Target, an F5/8 type C domain-containing protein from Vitrella brassicaformis: MAGLKVMMVSSMDDRHLPQMMTDGNERTFWISTGMYPQEILLELPQGQGGAKPPRGIQISSTGIRVLQVEASTGPAPINFERLQDVELPNRSGGLQTETIALAGGSWRYLRLRVARGWSDFCSVHKLLLML

Starting binder, a nanobody: DVQLQESGGGLVQAGGSLRLSCAASGSTDDIILMGWWRQAPGKEREFVARILDSGTIRLADSVKGRFTISIDSAENTLALQMNRLKPEDTAVYYCFAYTRRDYWGQGTQVTVSS

Co-folded model of the target and the binder:
Amino acid sequence: MAGLKVMMVSSMDDRHLPQMMTDGNERTFWISTGMYPQEILLELPQGQGGAKPPRGIQISSTGIRVLQVEASTGPAPINFERLQDVELPNRSGGLQTETIALAGGSWRYLRLRVARGWSDFCSVHKLLLML
Amino acid sequence: DVQLQESGGGLVQAGGSLRLSCAASGSTDDIILMGWWRQAPGKEREFVARILDSGTIRLADSVKGRFTISIDSAENTLALQMNRLKPEDTAVYYCFAYTRRDYWGQGTQVTVSS
Repeated sequence: MAGLKVMMVSSMDDRHLPQMMTDGNERTFWISTGMYPQEILLELPQGQGGAKPPRGIQISSTGIRVLQVEASTGPAPINFERLQDVELPNRSGGLQTETIALAGGSWRYLRLRVARGWSDFCSVHKLLLML
Repeated sequence: DVQLQESGGGLVQAGGSLRLSCAASGSTDDIILMGWWRQAPGKEREFVARILDSGTIRLADSVKGRFTISIDSAENTLALQMNRLKPEDTAVYYCFAYTRRDYWGQGTQVTVSS
């Protein structure tokens, strides 16, 4: 079970819902319908006592150029700390795969902020926790 | 794979109208989005208009109120109706389709004279 929960997205389309980012099916996806920046707010699973925190998150996407990764320890999705900025390659609409490290905190929330894209839209096909 | 063929470009006086068409063939059931981008000499290719498979439309601010995008699903033909054309609309107009890959047409020249 992937365990990520999509809490909010900044835009969406009725045929390409946010839940499709975490359904384990790369044929389905969320697609942006608004202007950049685009944001995806995620809640990480709160594990059992003694469980190891996630090492990272894998993202499969298209059209993302600049991805800003922020995180918060909670309990509310506020006070985000910037973890990483990533520039993803232009694949002319093809899939981009990136791994984002989450070491250094007990994060409850992630905010993935697409600051710029290679085109008018971007899409996210898979978000997978790396334990 | 998708093949795109544009038509309808040409020379028109400012204030005039043109209708561009783009016929899609091949794996057209996989198309998520179709649209139009344009490129003027010495400039980067810029977004003009797009339509998603849901029917959701977006137009660039510079063309809102003047351009209309539509799709004829019976003929798999994307159209761009361009009204009240201005010299700054002069560009090569490219049809675009997205299927989890980008597909581009060859482009059709639109020239607006004053």

The site on the target consisted mostly of loop residues (D13, R15, H16, R27, F29, I31, T33, M35, S92 to G94 and S119 to F121), with T62, S123 and H125 supplied by strands. Numbering runs sequentially along each chain and follows no antibody scheme. All structures and outcomes here were predicted by computer, and none was measured in an assay. Each mutant carried one swap in the nanobody and was compared with the baseline, the best design up to that point.

The first swap was T56->N, in CDR2. The starting design had no reliable placement on the target, so T56 had no assignable contacts. The mutant scored above the start and became the baseline. N56 only grazed target D13 and T33, too little contact to explain the gain.

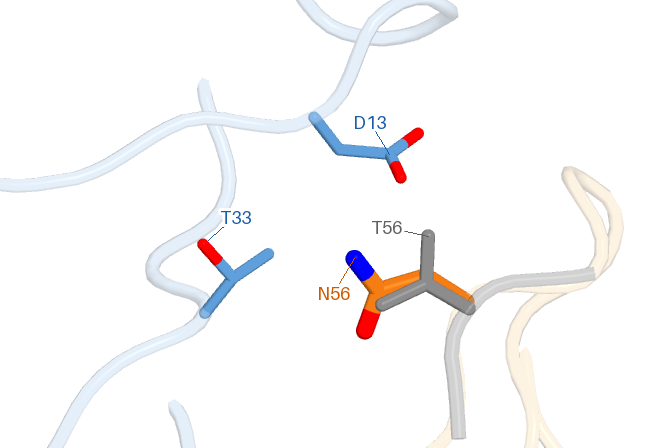
T56->N beside target D13 and T33, with the old side chain gray, the new one orange and target residues blue. Throughout, dashed lines are the polar contacts of just the one model drawn; the text follows the consensus of the predictions, so the two can differ.

D53->E lengthened a CDR2 acid that sat near the like-charged target D13, hydrogen-bonded to H16, and held R15 through a salt bridge and a backbone hydrogen bond. The result was about level with the baseline, so D53 stayed. E53 lay against R15 and preserved the salt bridge and the H16 bond, suggesting that either acid could serve.

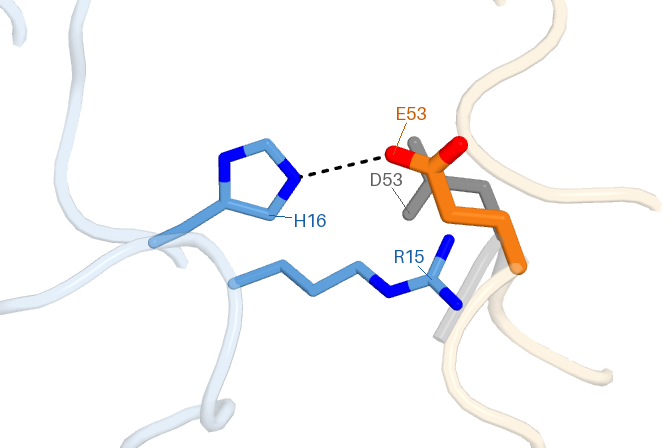
D53->E with target R15 and H16.

Next door, S54 hydrogen-bonded to target D13 and rested against R15. With S54->N, the design scored far below the baseline and could no longer be placed with confidence. Asparagine can also donate hydrogen bonds, but its longer amide may not have matched the geometry of the serine hydroxyl.

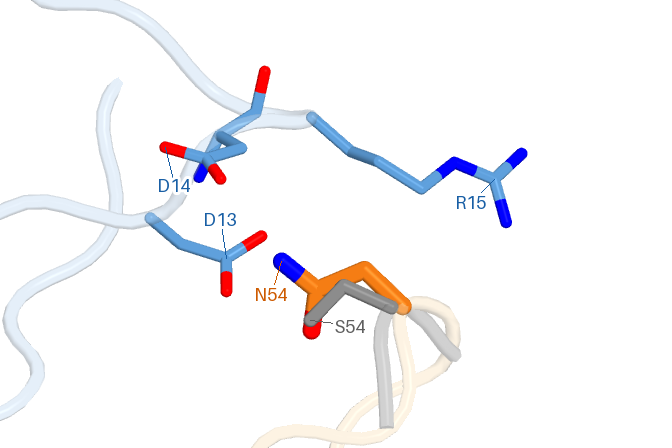
S54->N overlaid on the baseline pose, with target D13, D14 and R15.

L52->I changed a CDR2 leucine that leaned on target D13. This mutant scored above the baseline and was carried forward. I52 kept that contact, while binder D53 lost its backbone hydrogen bond to target R15. Branching closer to the backbone may have suited the loop's shape, though the contacts showed no clear reason.

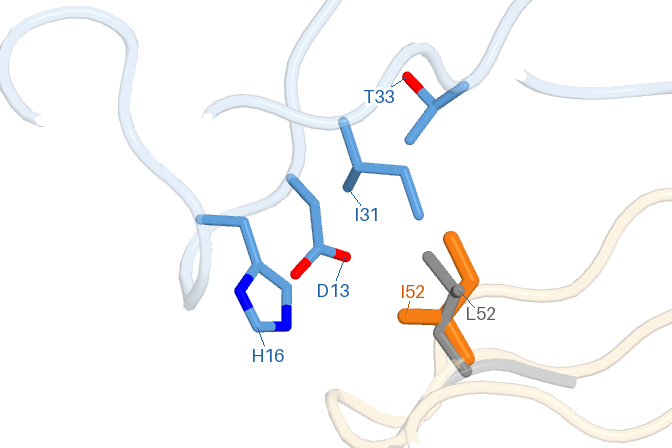
L52->I among target D13, H16, I31 and T33.

In CDR3, Y98->I replaced a tyrosine that lay against target G93 and F121 and hydrogen-bonded to T62 and the G93 backbone. It scored far below the baseline. No dependable binding arrangement emerged, plausibly because isoleucine offers neither a broad ring nor a polar side-chain group.

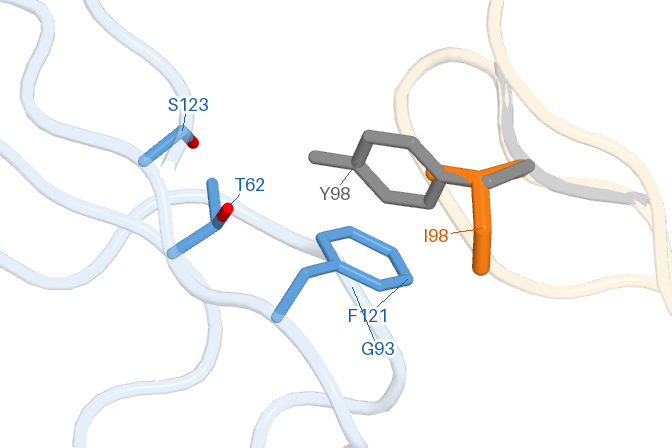
Y98->I overlaid on the baseline pose, with target T62, G93, F121 and S123.

S54->H returned to the serine that bonded to target D13 and touched R15. The mutant fell far below the baseline, and its position on the target was uncertain. An imidazole ring was probably too bulky to stand in for a hydroxyl here.

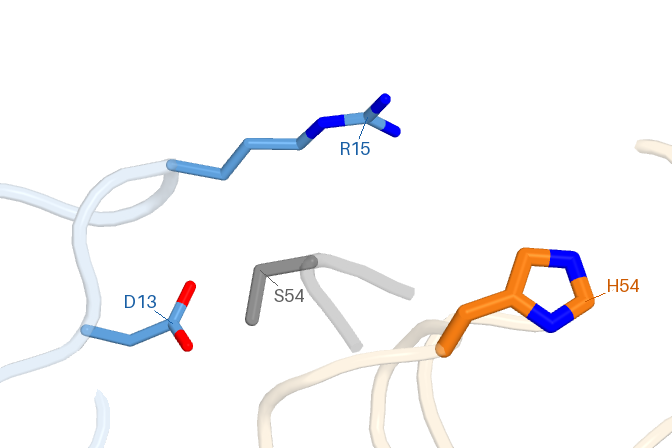
S54->H overlaid on the baseline pose, with target D13 and R15.

I52->K put a positive charge where isoleucine had pressed against target D13. This design scored far below the baseline and yielded no trustworthy complex. A nearby acid does not guarantee a useful salt bridge, and the position seemed to need compact nonpolar bulk, which both leucine and isoleucine had supplied.

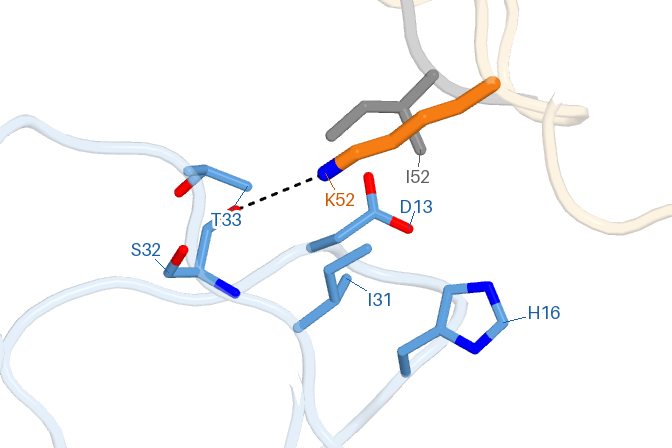
I52->K among target D13, H16, I31, S32 and T33.

R101->F exchanged a CDR3 arginine that only brushed target S92 and G93. The mutant scored below the baseline. F101 skimmed the same residues and G94, and binder D53 regained its backbone bond to target R15. That serine and glycine stretch likely offered little shelter for a hydrophobic ring.

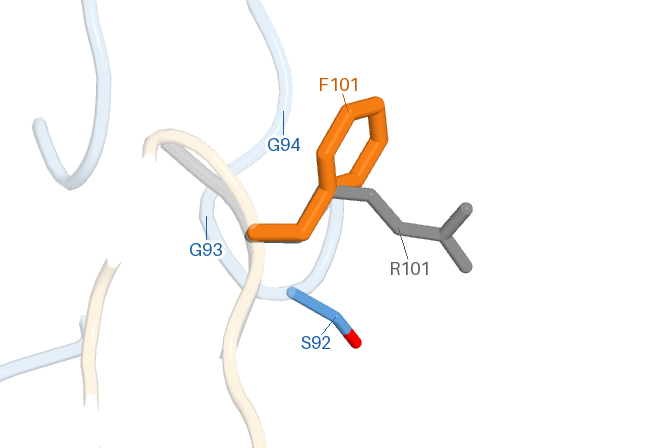
R101->F beside target S92, G93 and G94.

S54->A removed the hydroxyl from the serine contacting target D13 and R15. It scored far below the baseline, with no convincing fit to the site. Because alanine is smaller than serine, crowding could not explain all the losses at this position. Together they pointed to a need for a small side chain able to hydrogen-bond to D13.

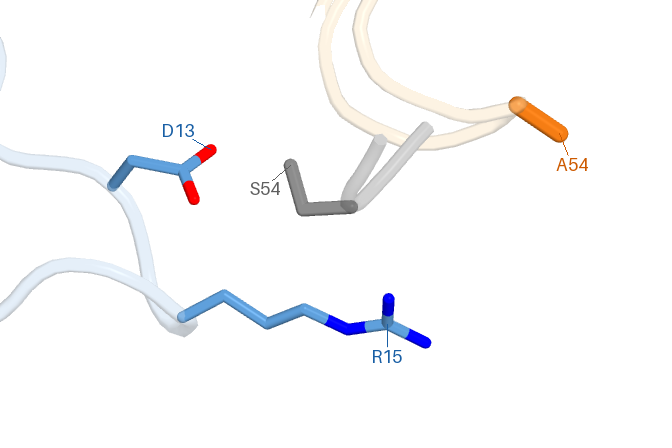
S54->A overlaid on the baseline pose, with target D13 and R15.

D53->N neutralized the aspartate that hydrogen-bonded to target H16 and lay close to the negative D13. The design came in below the baseline. N53 made a backbone bond to target R15 but lost the bond to H16. Since glutamate had been tolerated, a carboxylate here seemed worth more than any relief from charge repulsion.

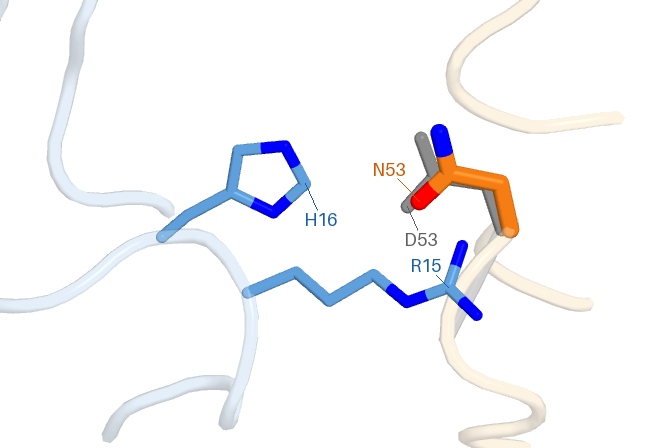
D53->N with target R15 and H16.

In CDR1, L33 sat against target F121. L33->K scored far below the baseline and left the binding mode unresolved. The likely cost was trading a hydrophobic partner for a charged group that would have to shed water to enter the interface.

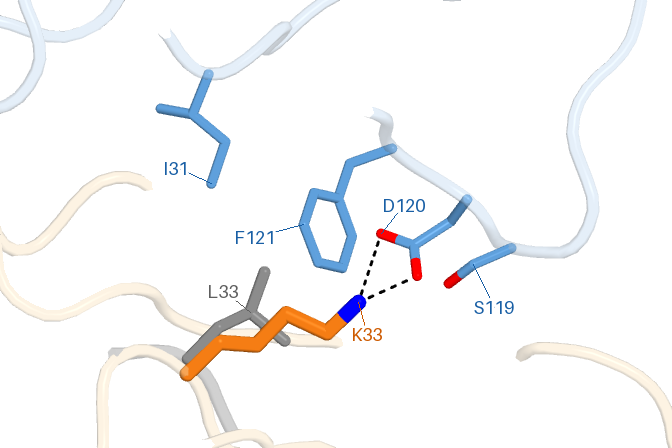
L33->K near target I31, S119, D120 and F121.

I32->N made the neighboring CDR1 residue polar where it met target F29. This mutant scored below the baseline. N32 still touched F29, but an amide was probably a poorer match for the ring. Binder D53 recovered its backbone bond to target R15, again without an overall gain, so that bond was a poor guide to the outcome.

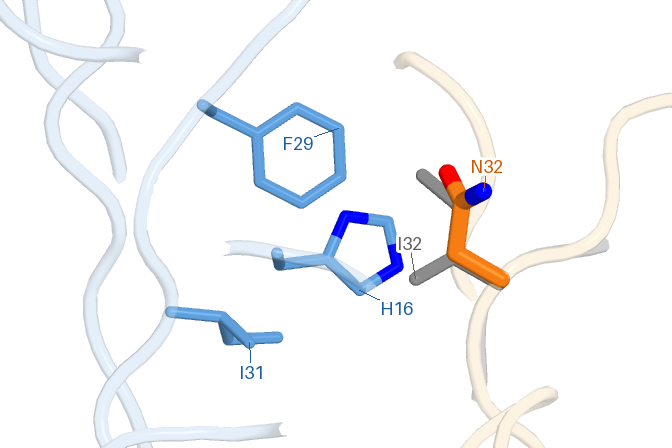
I32->N with target H16, F29 and I31.

I32->L changed only the branching of the side chain that touched target F29. It also scored below the baseline. L32 kept the contact, leaving the loss without an obvious cause. Isoleucine's particular shape may have mattered in addition to its hydrophobicity.

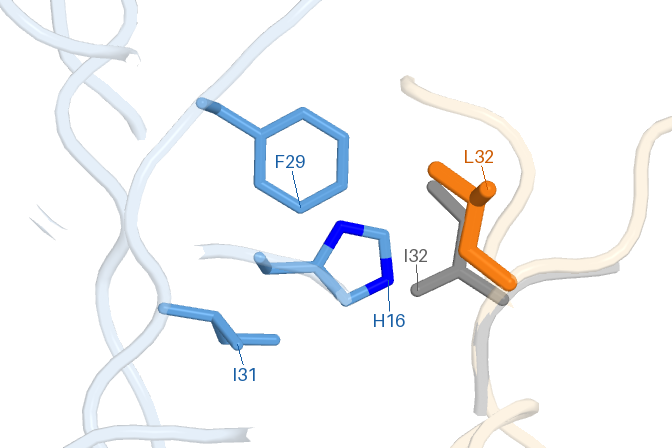
I32->L with target H16, F29 and I31.

R50->S shortened a CDR2 arginine that formed a salt bridge with target D120 and a hydrogen bond to the T33 backbone. The mutant dropped far below the baseline and had no reliable placement. Serine lacks the charge, and presumably lacked the reach, to maintain those interactions.

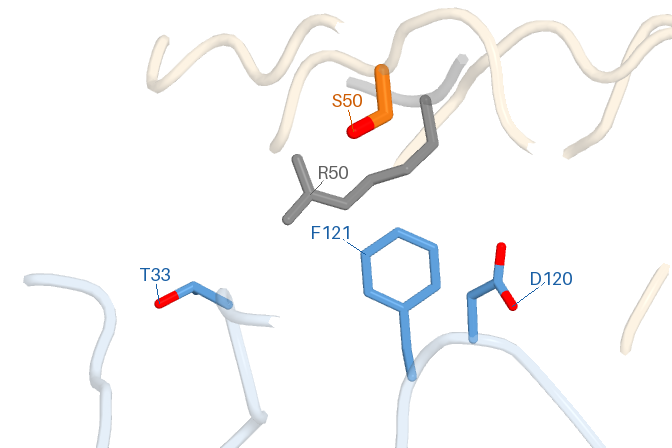
R50->S near target T33, D120 and F121.

R100->L removed a positive charge in CDR3 that lay close to target R27, itself positive. It scored about the same as the baseline, and R100 was retained. L100 settled against target F29 and H125. New nonpolar contact and less repulsion brought no net benefit, for reasons the contacts did not reveal.

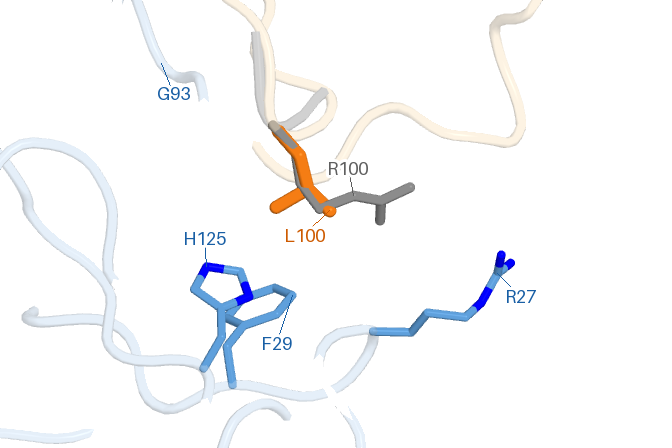
R100->L among target R27, F29, G93 and H125.

R58->Y replaced another CDR2 arginine paired with target D120 in a salt bridge. The design scored far below the baseline, and no credible complex was predicted. A neutral tyrosine cannot make that bridge, which suggested that R50 alone was not a sufficient partner for the acid.

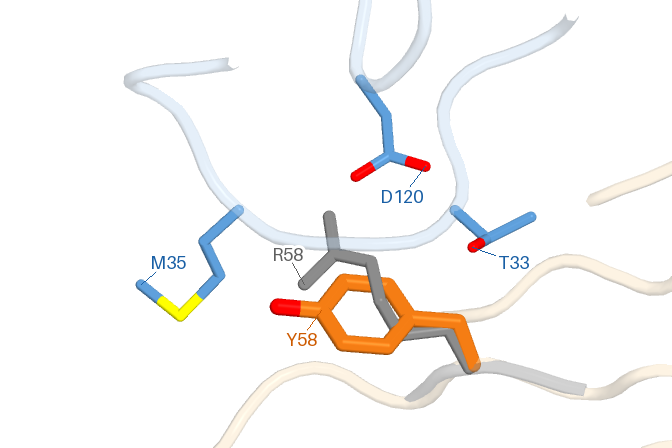
R58->Y overlaid on the baseline pose, with target T33, M35 and D120.

R50->F put an aromatic ring in place of the arginine linked to target D120 and the T33 backbone. This scored far below the baseline, with the nanobody's orientation left in doubt. Neither small serine nor bulky phenylalanine had substituted, so arginine's charge and hydrogen bonding probably mattered more than its volume.

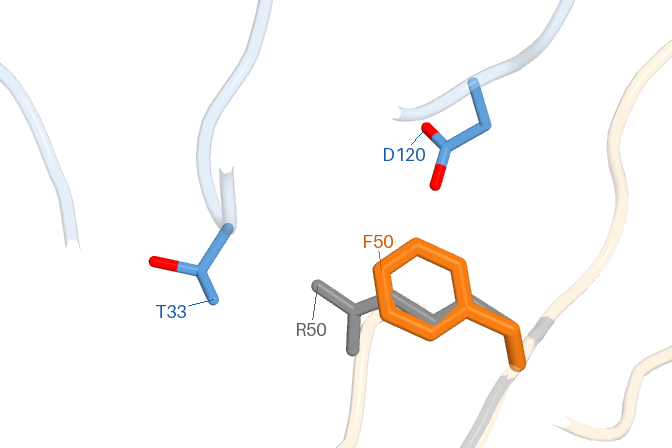
R50->F overlaid on the baseline pose, with target T33 and D120.

Y98->W enlarged the CDR3 ring that touched target G93 and F121 and hydrogen-bonded to T62 and the G93 backbone. The mutant scored far above the baseline and replaced it. W98 kept the G93 bond and the contacts with G93 and F121, rested on T62 without a hydrogen bond, and reached F29. Binder I32 also gained contact with target H16. The broader indole probably filled the site better while still donating a hydrogen bond, consistent with the loss seen for isoleucine.

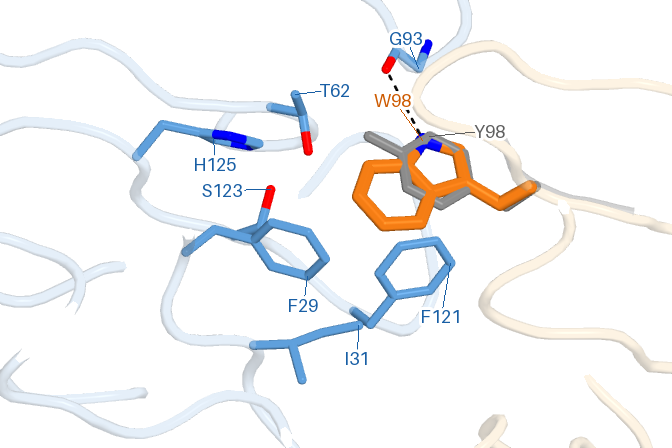
Y98->W among target F29, I31, T62, G93, F121, S123 and H125.

The best design overall carried L52->I/T56->N/Y98->W. It scored far above the start and had a confidently predicted interface.

Final sequence: DVQLQESGGGLVQAGGSLRLSCAASGSTDDIILMGWWRQAPGKEREFVARIIDSGNIRLADSVKGRFTISIDSAENTLALQMNRLKPEDTAVYYCFAWTRRDYWGQGTQVTVSS

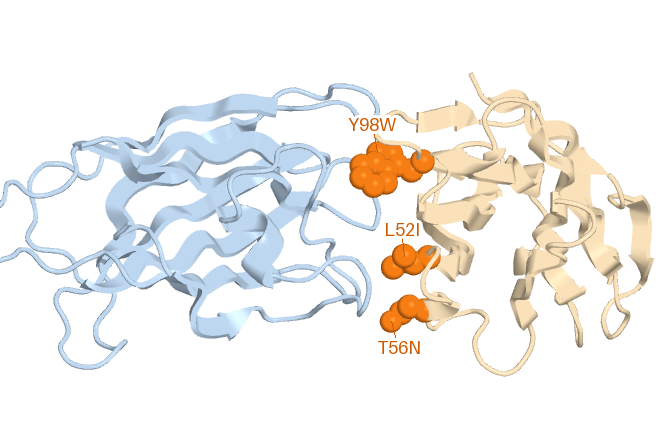
The whole final complex, with the target pale blue, the binder pale orange and side chains that differ from the start as orange spheres.

Against this target, the predictions favored nonpolar cover for its F29 and F121. On the binder, that meant a large aromatic hydrogen-bond donor at 98, best of all tryptophan, with isoleucine at 32 and leucine at 33. Target D120 called for arginines at binder 50 and 58, although in the final model only R58 made the salt bridge, while R50 held the target T33 backbone. Binder W37 and F47 also lay against target D120, F96 against target F121 and D102 against target S92, but these were never varied.

Facing target D13, R15 and H16, the predictions preferred a CDR2 with isoleucine at 52, an acid at 53 and serine at 54. Asparagine at 56 helped despite little direct contact. In CDR3, position 100 accepted arginine or leucine, and 101 did better with arginine than phenylalanine. The changes most damaging to predicted binding, and so the ones to avoid, were lysine at 33 or 52, replacement of S54, loss of R50 or R58, and removal of the ring at 98.